# Designing a nanobody against an Aeromicrobium DUF4232 protein

The target was a DUF4232 domain-containing protein from Aeromicrobium.

Target sequence: MKTLPLVVAGALLLLTAGCSSHDASDPSVGSGRPSPTSTAPSSTTAPSTTGSSASATPTPTSSPSTSSAPTCTTADLRVTVRPDPNGAAAGSTFDDVLLRNTGGTTCLMTGWPGVSFVTGSQGRQVGAPAARQGTPAVVSLAPGASAEALLQVAEAGNFAPCTTTPVRGLRVYPPNQRDAVFVPLPTKACAQTSAQQLTVRPVVLRG

Starting nanobody, numbered sequentially along the chain: DVQLVESGGGLVQPGGSLRLSCAASESIFGIRYLAWYRQGPGEQRELVAVIVSDGGAYYADSVKGRFTISRDNAKNMVYLLMSNLRPEDTAVYYCNRYFGSPWGQGTQVTVSS

Predicted starting complex, target first:
């Protein structure tokens, strides 16, 4: 036995108010140059004070406990990347950047790892570095403990233009560090720095 | 879009072994994560194993030590070697990107005494 469903159409009219465009006046100004000579502040004041040698032996003060622990350095961290188990939004996948304290003492960490796609361990960066999101807190890492940072990886297909380029993995700078770790993770990345594929959240203590 | 086709399922006795295959329609080189999932009768689809483009692998606790995932980028293949199979491993097994591809038909694995 037949029966059809009935359609209800609701039309919504959008009224657009016209915007007046304003002239961007860009005054061409002939760049004058010449450099004027700077005025050097003068003056050497040479008070001779005969300072006798005071022998002060500064005793190095030992640091107190965990609350004054040093910053985690790249040399004392093992960096790995794995898929986040709660793992996707539309158009993105999520990875965990794991930073394990392999040193013998507690260290402190705060902020974001630097993350970029690279063509190899000594290779060049491809595309934009990870943009930072979220609010950092201080993380205290005992020996063997790990911090993690959530890395969002947008699909290359979300971007135009996107010239897909093979990469061998990630270059990861631990927070506030100048030395990086290469993490092998072969994939394709957008070559254009206008394509913000990578977004990273601050480190948190891994539970 | 890459298409993934599962094969190698069948009927097996408890304690037996099977090797599942997943054939890709195009290169898998640039795919960071490839995975096997399974779905038992009336159950939700669950992650079984992940293979990373660097060769690393991750397993659900229920299969750890019994299953091995691998990938062959030259052949565009993903494999799941299942050993010491149990009745609770009975499911339709699917190969997919970790997220993003349409699901294939899957391959039925039945472990029956």
């Amino acid at each position: 036995m037949k029966t059809l469903p009935l359609v209800v159409a609701g039309a919504l009219l959008l009224l657009t108010a016209g915007c007046s465009s304003h002239d961007a006046s860009d005054p061409s100004v002939g760049s004058g140059r010449p450099s004027p000579t700077s005025t050097a502040p003068s003056s050497t004041t040479a008070p001779s004070t005969t300072g006798s040698s005071a022998s002060a032996t500064p005793t190095p003060t030992s640091s107190p406990s965990t609350s004054s622990a040093p910053t985690c350095t790249t040399a004392d961290l093992r960096v790995t990347v794995r898929p986040d188990p709660n793992g996707a939004a539309a158009g993105s996948t999520f990875d965990d950047v794991l930073l394990r304290n392999t040193g013998g003492t507690t260290c402190l960490m705060t902020g974001w790892p630097g993350v970029s796609f690279v063509t190899g361990s000594q290779g060049r960066q491809v595309g934009a570095p990870a943009a930072r999101q979220g609010t950092p807190a201080v993380v205290s890492l005992a020996p063997g403990a790990s911090a993690e940072a959530l890395l969002q990886v947008a699909e290359a297909g979300n971007f135009a233009p996107c010239t897909t380029t093979p990469v061998r993995g990630l270059r990861v700078y631990p927070p506030n560090q100048r030395d990086a770790v290469f993490v092998p993770l072969p994939t394709k990345a957008c070559a254009q720095t206008s394509a913000q594929q990578l977004t990273v959240r601050p480190v948190v203590l891994r539970g | 879009d890459v298409q993934l086709v599962e094969s190698g399922g069948g009927l097996v006795q408890p304690g037996g072994s099977l090797r599942l295959s997943c054939a890709a329609s195009e290169s898998i080189f640039g795919i960071r994560y490839l995975a096997w999932y399974r779905q038992g009768p009336g159950e939700q689809r669950e992650l079984v194993a992940v293979i990373v483009s660097d060769g690393g692998a991750y397993y659900a606790d229920s299969v750890k030590g019994r299953f091995t995932i691998s990938r062959d980028n030259a052949k565009n293949m993903v494999y799941l070697l299942m050993s010491n199979l149990r009745p609770e491993d009975t499911a339709v097994y699917y190969c997919n990107r970790y997220f993003g591809s349409p699901w294939g038909q899957g391959t039925q694995v039945t472990v029956s005494s």

All structures and outcomes described here were predicted computationally, and none was verified by experiment.

## CDR2 and CDR1 around target residues 185–188

Trial 1 introduced V52M in CDR2, and the variant was expected to be a stronger binder than the starting design. Val52 had only grazed target Leu185, whereas Met52 also reached target Val81 and Pro83. The longer, flexible side chain may have suited this nonpolar patch, although its contacts remained light. The variant became the parent sequence, the design on which further mutations were made.

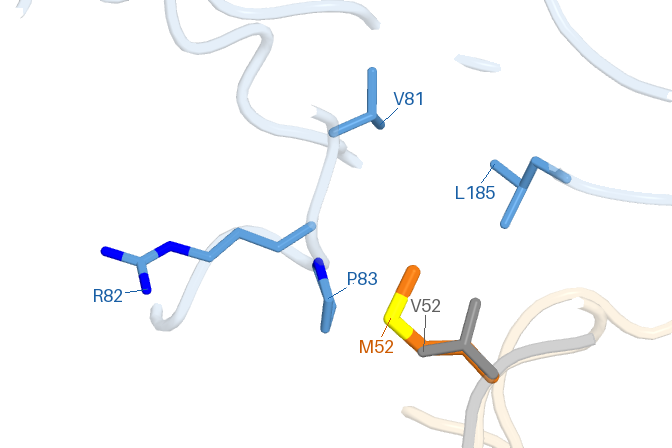
V52M is shown with the old side chain in gray, the new one in orange, and target Val81, Arg82, Pro83 and Leu185 in blue. These views use one predicted model apiece and draw its polar contacts as dashes; some don't hold up in repeat predictions, and the text doesn't count them.

In trial 2, the CDR1 mutation G30L was superior by the score. Gly30 had formed a backbone hydrogen bond to target Thr187. Leu30 instead lay against target Pro166, Pro186, Thr187 and Lys188, plausibly covering nonpolar surface that glycine could not reach. CDR3 contacts changed too: Tyr98 gained target Thr93, and Phe99 exchanged target Gly87 and Ala88 for Thr93 and Glu155. The mutation was kept.

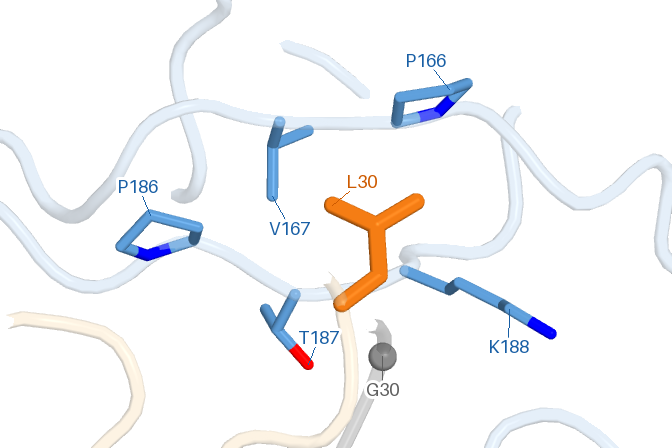
G30L is shown beside target Pro166, Pro186, Thr187 and Lys188.

Trial 3 tested L30K, which was expected to give a much weaker binder. Leucine had rested on two target prolines, but the lysine variant could not be placed reliably on the target. Repulsion from target Lys188 was a possible cause, though no dependable contacts were available to support it.

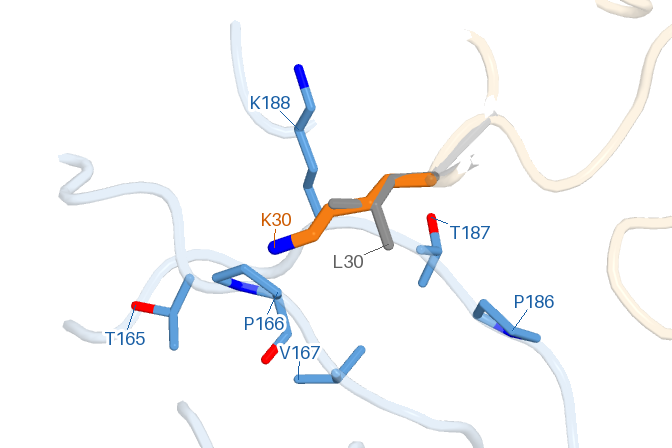
L30K is overlaid on the parent pose near target Pro166, Pro186 and Lys188.

The opposite charge, L30D in trial 4, was inferior by the score. Asp30 still touched target Thr187 and Lys188 and formed a salt bridge with the lysine. However, it lost both prolines, and binder Asp54 lost target Pro184. The new ion pair apparently did not repay the lost packing, and Leu30 stayed.

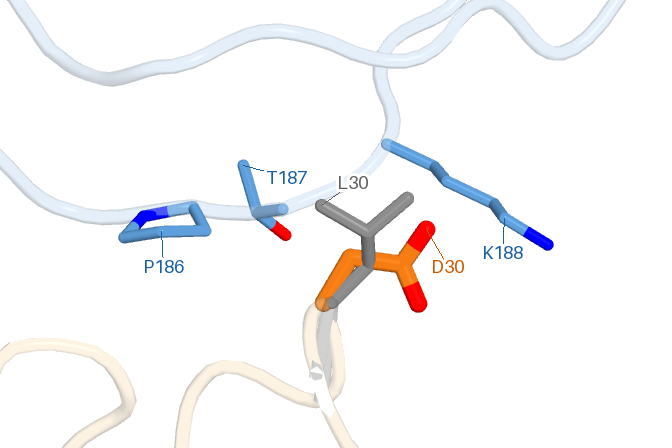
L30D is shown with target Pro186, Thr187 and Lys188, the parent overlaid on the new pose.

## The CDR3 and CDR1 sides of the interface

Y98N, in trial 5, left the design about level with the parent sequence. In CDR3, Tyr98 had contacted target Pro83, Gly87 and Thr93 and hydrogen-bonded to the backbone of target Asp84. With Asn98 the nanobody shifted and formed a hydrogen bond to target Glu155, which binder Phe99 no longer touched. One arrangement seemed to substitute for the other, and the mutation was not adopted.

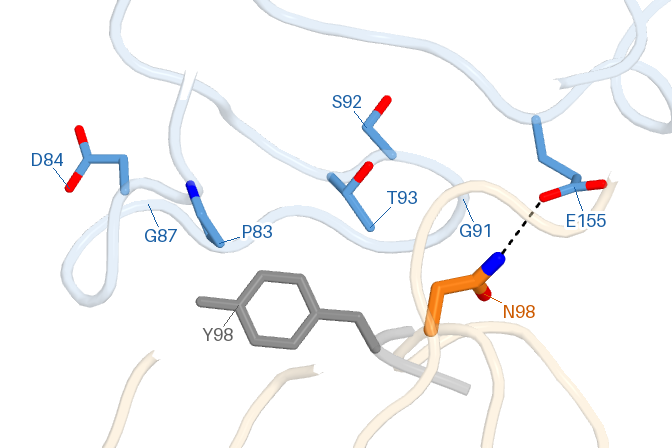
Y98N is shown among target Pro83, Asp84, Gly87, Thr93 and Glu155.

Trial 6 returned to CDR1 with L30N, which was far inferior by the score and was discarded. Like aspartate, Asn30 kept target Thr187 and Lys188 but lost the prolines, and binder Asp54 again left target Pro184. The neutral amide could form no compensating salt bridge, which may explain the larger penalty.

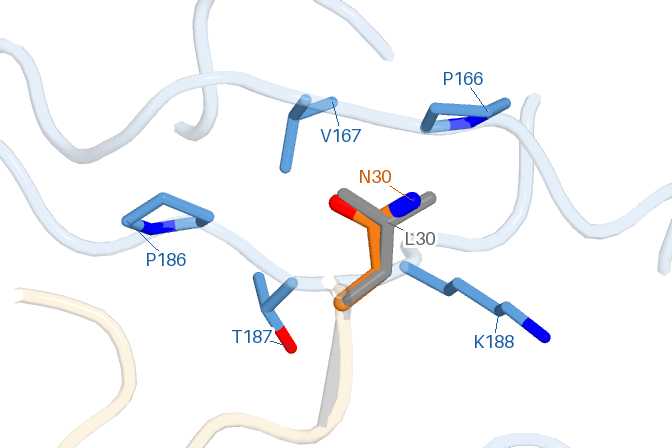
L30N is shown with target Pro166, Pro186, Thr187 and Lys188, the parent overlaid on the new pose.

Trial 7 combined D54S/F99R, and a stronger binder was expected. In CDR2, Ser54 met target Pro184 just as aspartate had. In CDR3, Phe99 had leaned on target Thr93 and Glu155, whereas Arg99 hydrogen-bonded to the backbone of target Pro85 and Gly87. Binder Tyr98 also lost target Thr93. Arginine's long reach and several donors suit the exposed carbonyls of a loop, but neither mutation was tested alone, so neither could be credited separately. Both entered the parent sequence.

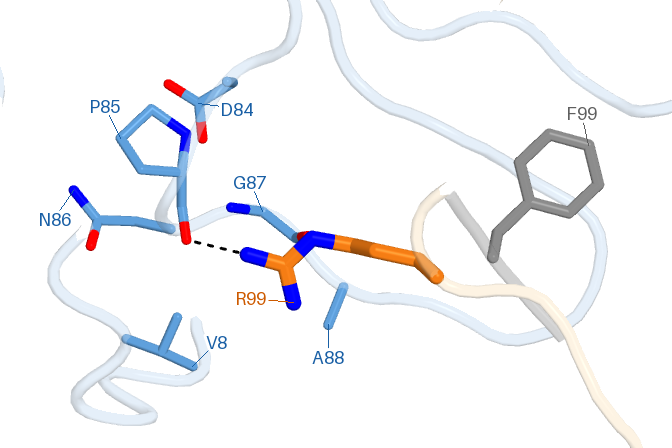
F99R is shown near target Asp84 through Ala88, the parent overlaid on the new pose.

## CDR1 and CDR2 against the target's strands and loops

In trial 8, S53W was expected to make a much weaker binder. Ser53 of CDR2 had nestled against target Pro186 and hydrogen-bonded to its backbone. With tryptophan, no reliable binding position emerged, suggesting that this close approach left no room for an indole ring. Serine was retained.

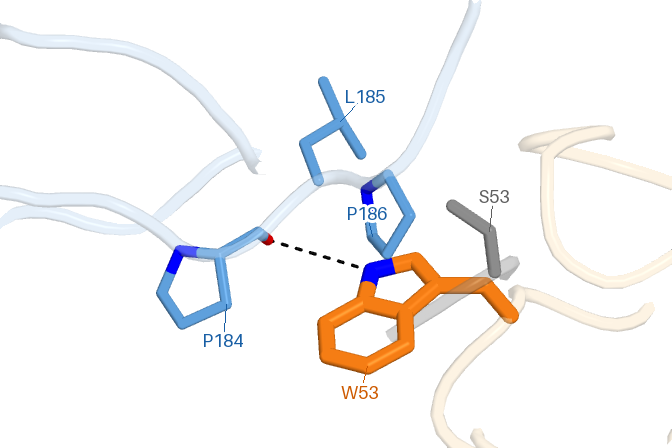
S53W is shown beside target Pro184, Leu185 and Pro186.

The pair R32H/S54Y in trial 9 was far inferior by the score. Binder Arg32 had formed a salt bridge with target Asp95, a hydrogen bond to Thr93, and packing contacts with Val153, Leu185 and Thr187. Binder Ser54 had touched target Pro184. The variant yielded no trustworthy complex. A shorter, mostly neutral histidine would struggle to replace arginine's network, but the bulk of tyrosine could also have been responsible. Both mutations were dropped.

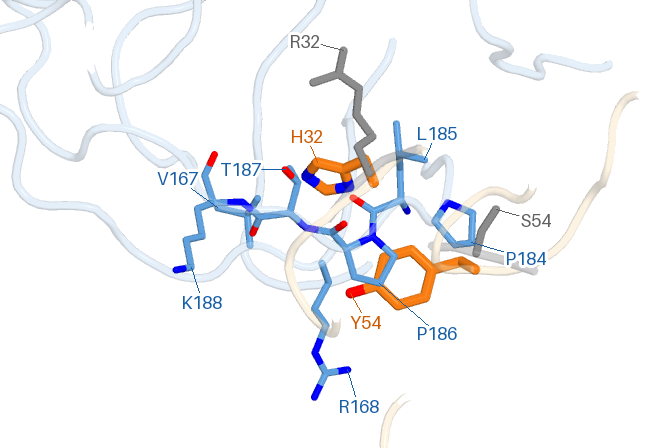
R32H/S54Y is overlaid on the parent pose near target Pro184 through Lys188.

Trial 10, the reversion L30G, was about equal to the parent sequence by the score. Gly30 gave up leucine's packing and recovered its backbone hydrogen bond to target Thr187, while binder Tyr33 replaced Met52 against target Leu185. The earlier advantage of leucine therefore did not reappear in a sequence carrying D54S/F99R, and the contacts did not clearly explain why. Leu30 remained.

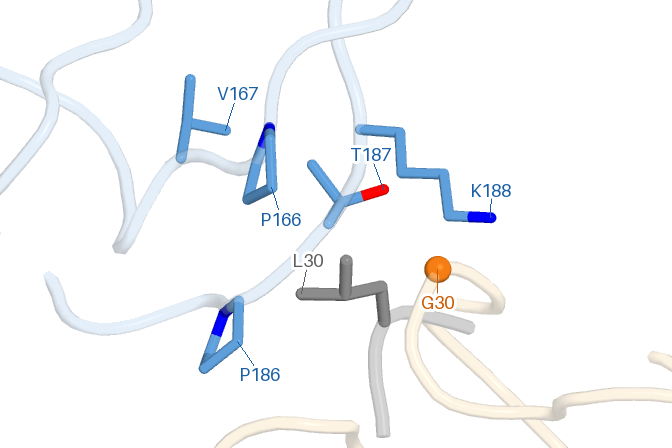
L30G is shown beside target Pro166, Pro186, Thr187 and Lys188.

With Y58I/G100D, trial 11 produced what was expected to be a stronger binder. Ile58 in CDR2 rested on target Arg82 and Pro83, as tyrosine had. Position 100 in CDR3 made no persistent target contact before or after, and binder Met52 lost target Leu185. These contacts did not account for the gain or reveal which mutation supplied it. Both were carried forward.

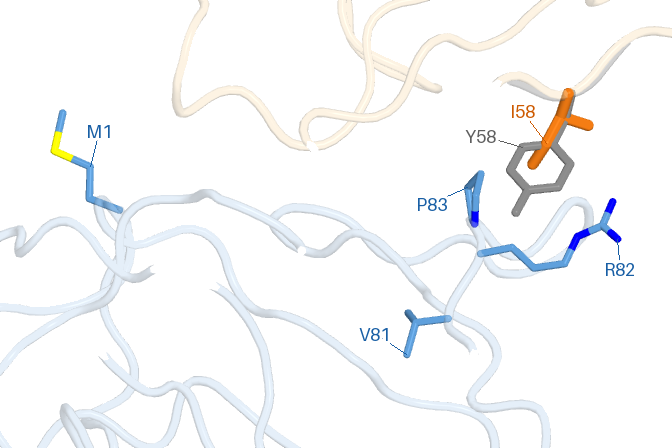
Y58I is shown with target Val81, Arg82 and Pro83.

## Hydrogen bonds and packing across the CDRs

In trial 12, R99I was inferior by the score. Arg99's hydrogen bonds to the backbone of target Pro85 and Gly87 gave way to Ile99 packing against target Thr93 and Glu155, much as phenylalanine once had. Binder Arg97 gained a salt bridge with target Glu155, but the bonds to the loop were apparently worth more. Arg99 was kept.

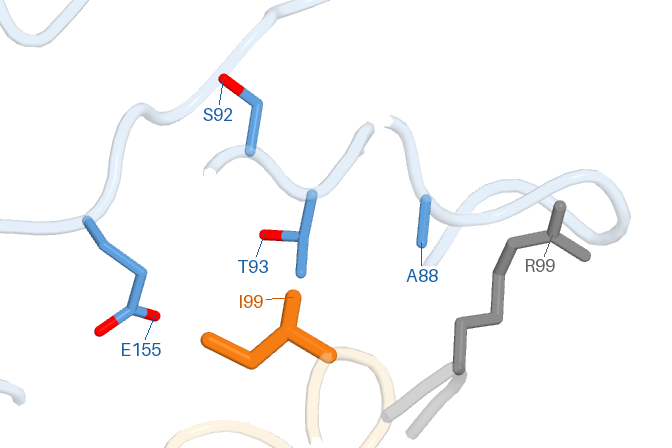
R99I is shown with target Ala88, Ser92, Thr93 and Glu155, the parent overlaid on the new pose.

S53N followed in trial 13, and a much weaker binder was expected. Asn53 preserved both the packing and the backbone hydrogen bond at target Pro186. The nanobody moved, however, so that its Tyr98 lost target Pro83 and its Arg99 lost the bond to target Pro85. Accommodating even a modestly larger residue seemed to cost contacts elsewhere, and the mutation was rejected.

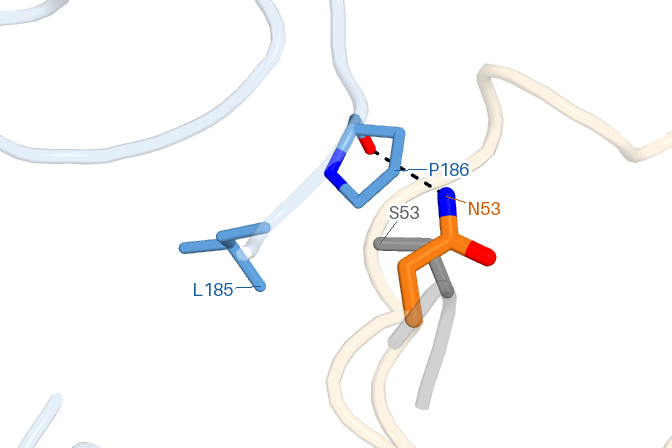
S53N is shown beside target Leu185 and Pro186.

Trial 14 made Y33G in CDR1, a change far inferior by the score. Tyr33 had lain against target Pro83, Asp95 and Leu185 while hydrogen-bonding to the aspartate. The glycine variant had no dependable placement, probably because it removed both ring and hydroxyl and may have loosened the loop. Tyrosine stayed.

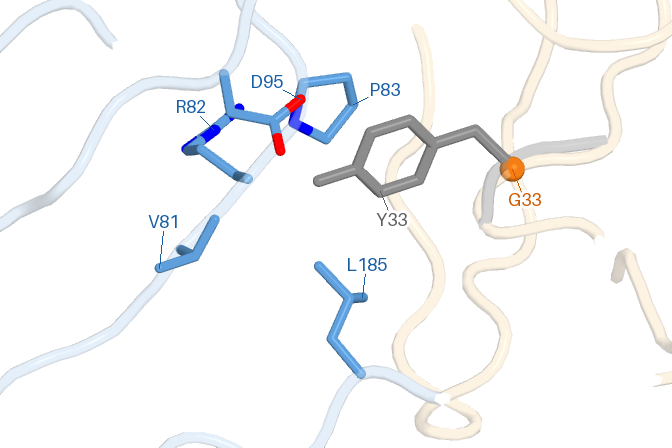
Y33G is overlaid on the parent pose near target Pro83, Asp95 and Leu185.

The S53I variant of trial 15 was expected to be a much weaker binder. Where serine had engaged target Pro186, Ile53 made no lasting contact, and the nanobody adopted a different pose. The branched side chain, which lacks a hydroxyl, probably fitted poorly, consistent with the other larger residues tried here. It was not retained.

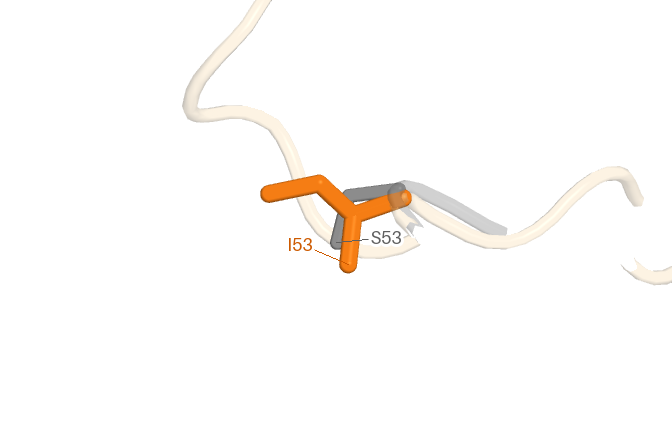
S53I is shown with the parent overlaid on the new pose and no target residue near enough to draw.

In trial 16, L30T was expected to bind about as well as the parent sequence. Thr30 kept target Thr187 and Lys188 but lost Pro166 and Pro186. Since glycine had also managed without these prolines in trial 10, their loss alone could not explain the penalties for aspartate and asparagine. The greater polarity of those residues, or the earlier sequence in which they were tested, may have mattered. The parent sequence was unchanged.

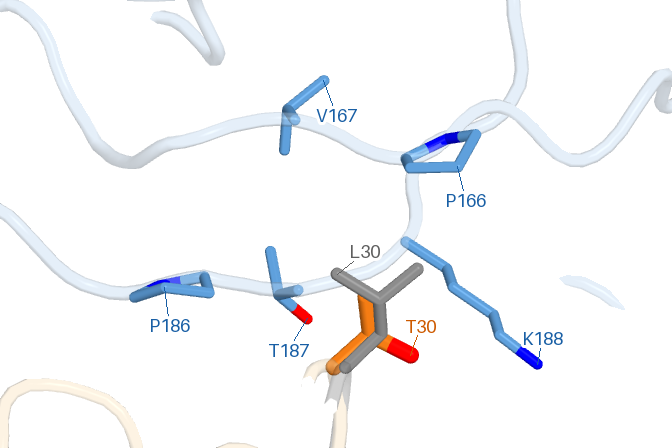
L30T is shown beside target Pro166, Pro186, Thr187 and Lys188.

## The whole interface

The best design came from trial 11 and carried G30L/V52M/D54S/Y58I/F99R/G100D. It was expected to be a much stronger binder than the starting nanobody, and its interface was predicted with confidence.

Final sequence: DVQLVESGGGLVQPGGSLRLSCAASESIFLIRYLAWYRQGPGEQRELVAVIMSSGGAIYADSVKGRFTISRDNAKNMVYLLMSNLRPEDTAVYYCNRYRDSPWGQGTQVTVSS

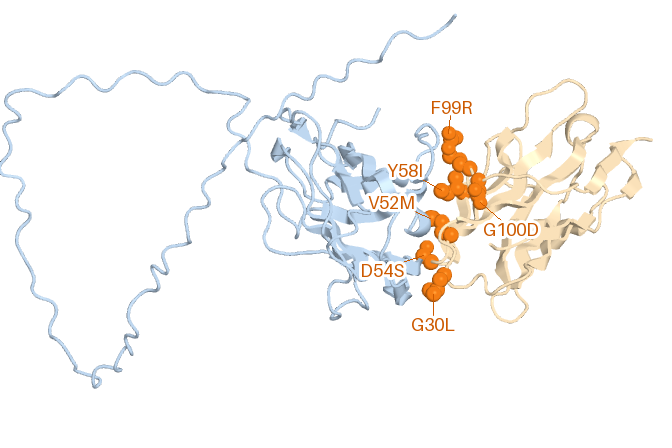
The final complex is shown with the target in pale blue, the binder in pale orange, and side chains that differ from the start as orange spheres.

The predictions favored preserving three binder residues present from the outset. Tyr33 supplied an aromatic ring against target Pro83 and Leu185 and a hydrogen bond to Asp95. Ser53 provided a small hydrogen-bonding side chain at target Pro186. Arg32 paired its positive charge with target Asp95, although it was only ever replaced alongside another mutation.

Around these, the predictions favored a long hydrogen-bond donor, arginine, at binder position 99 for the target's Pro85–Gly87 backbone, and methionine at 52, which finally rested on target Arg82. Leucine suited position 30, with glycine and threonine comparable in later designs, and position 98 accepted tyrosine or asparagine. Binder Ser54, Ile58 and Asp100 were supported only as members of pairs. The changes to avoid, by the same predictions, were larger residues at 53, glycine at 33, isoleucine in place of Arg99, the R32H/S54Y pair, and lysine, aspartate or asparagine at 30.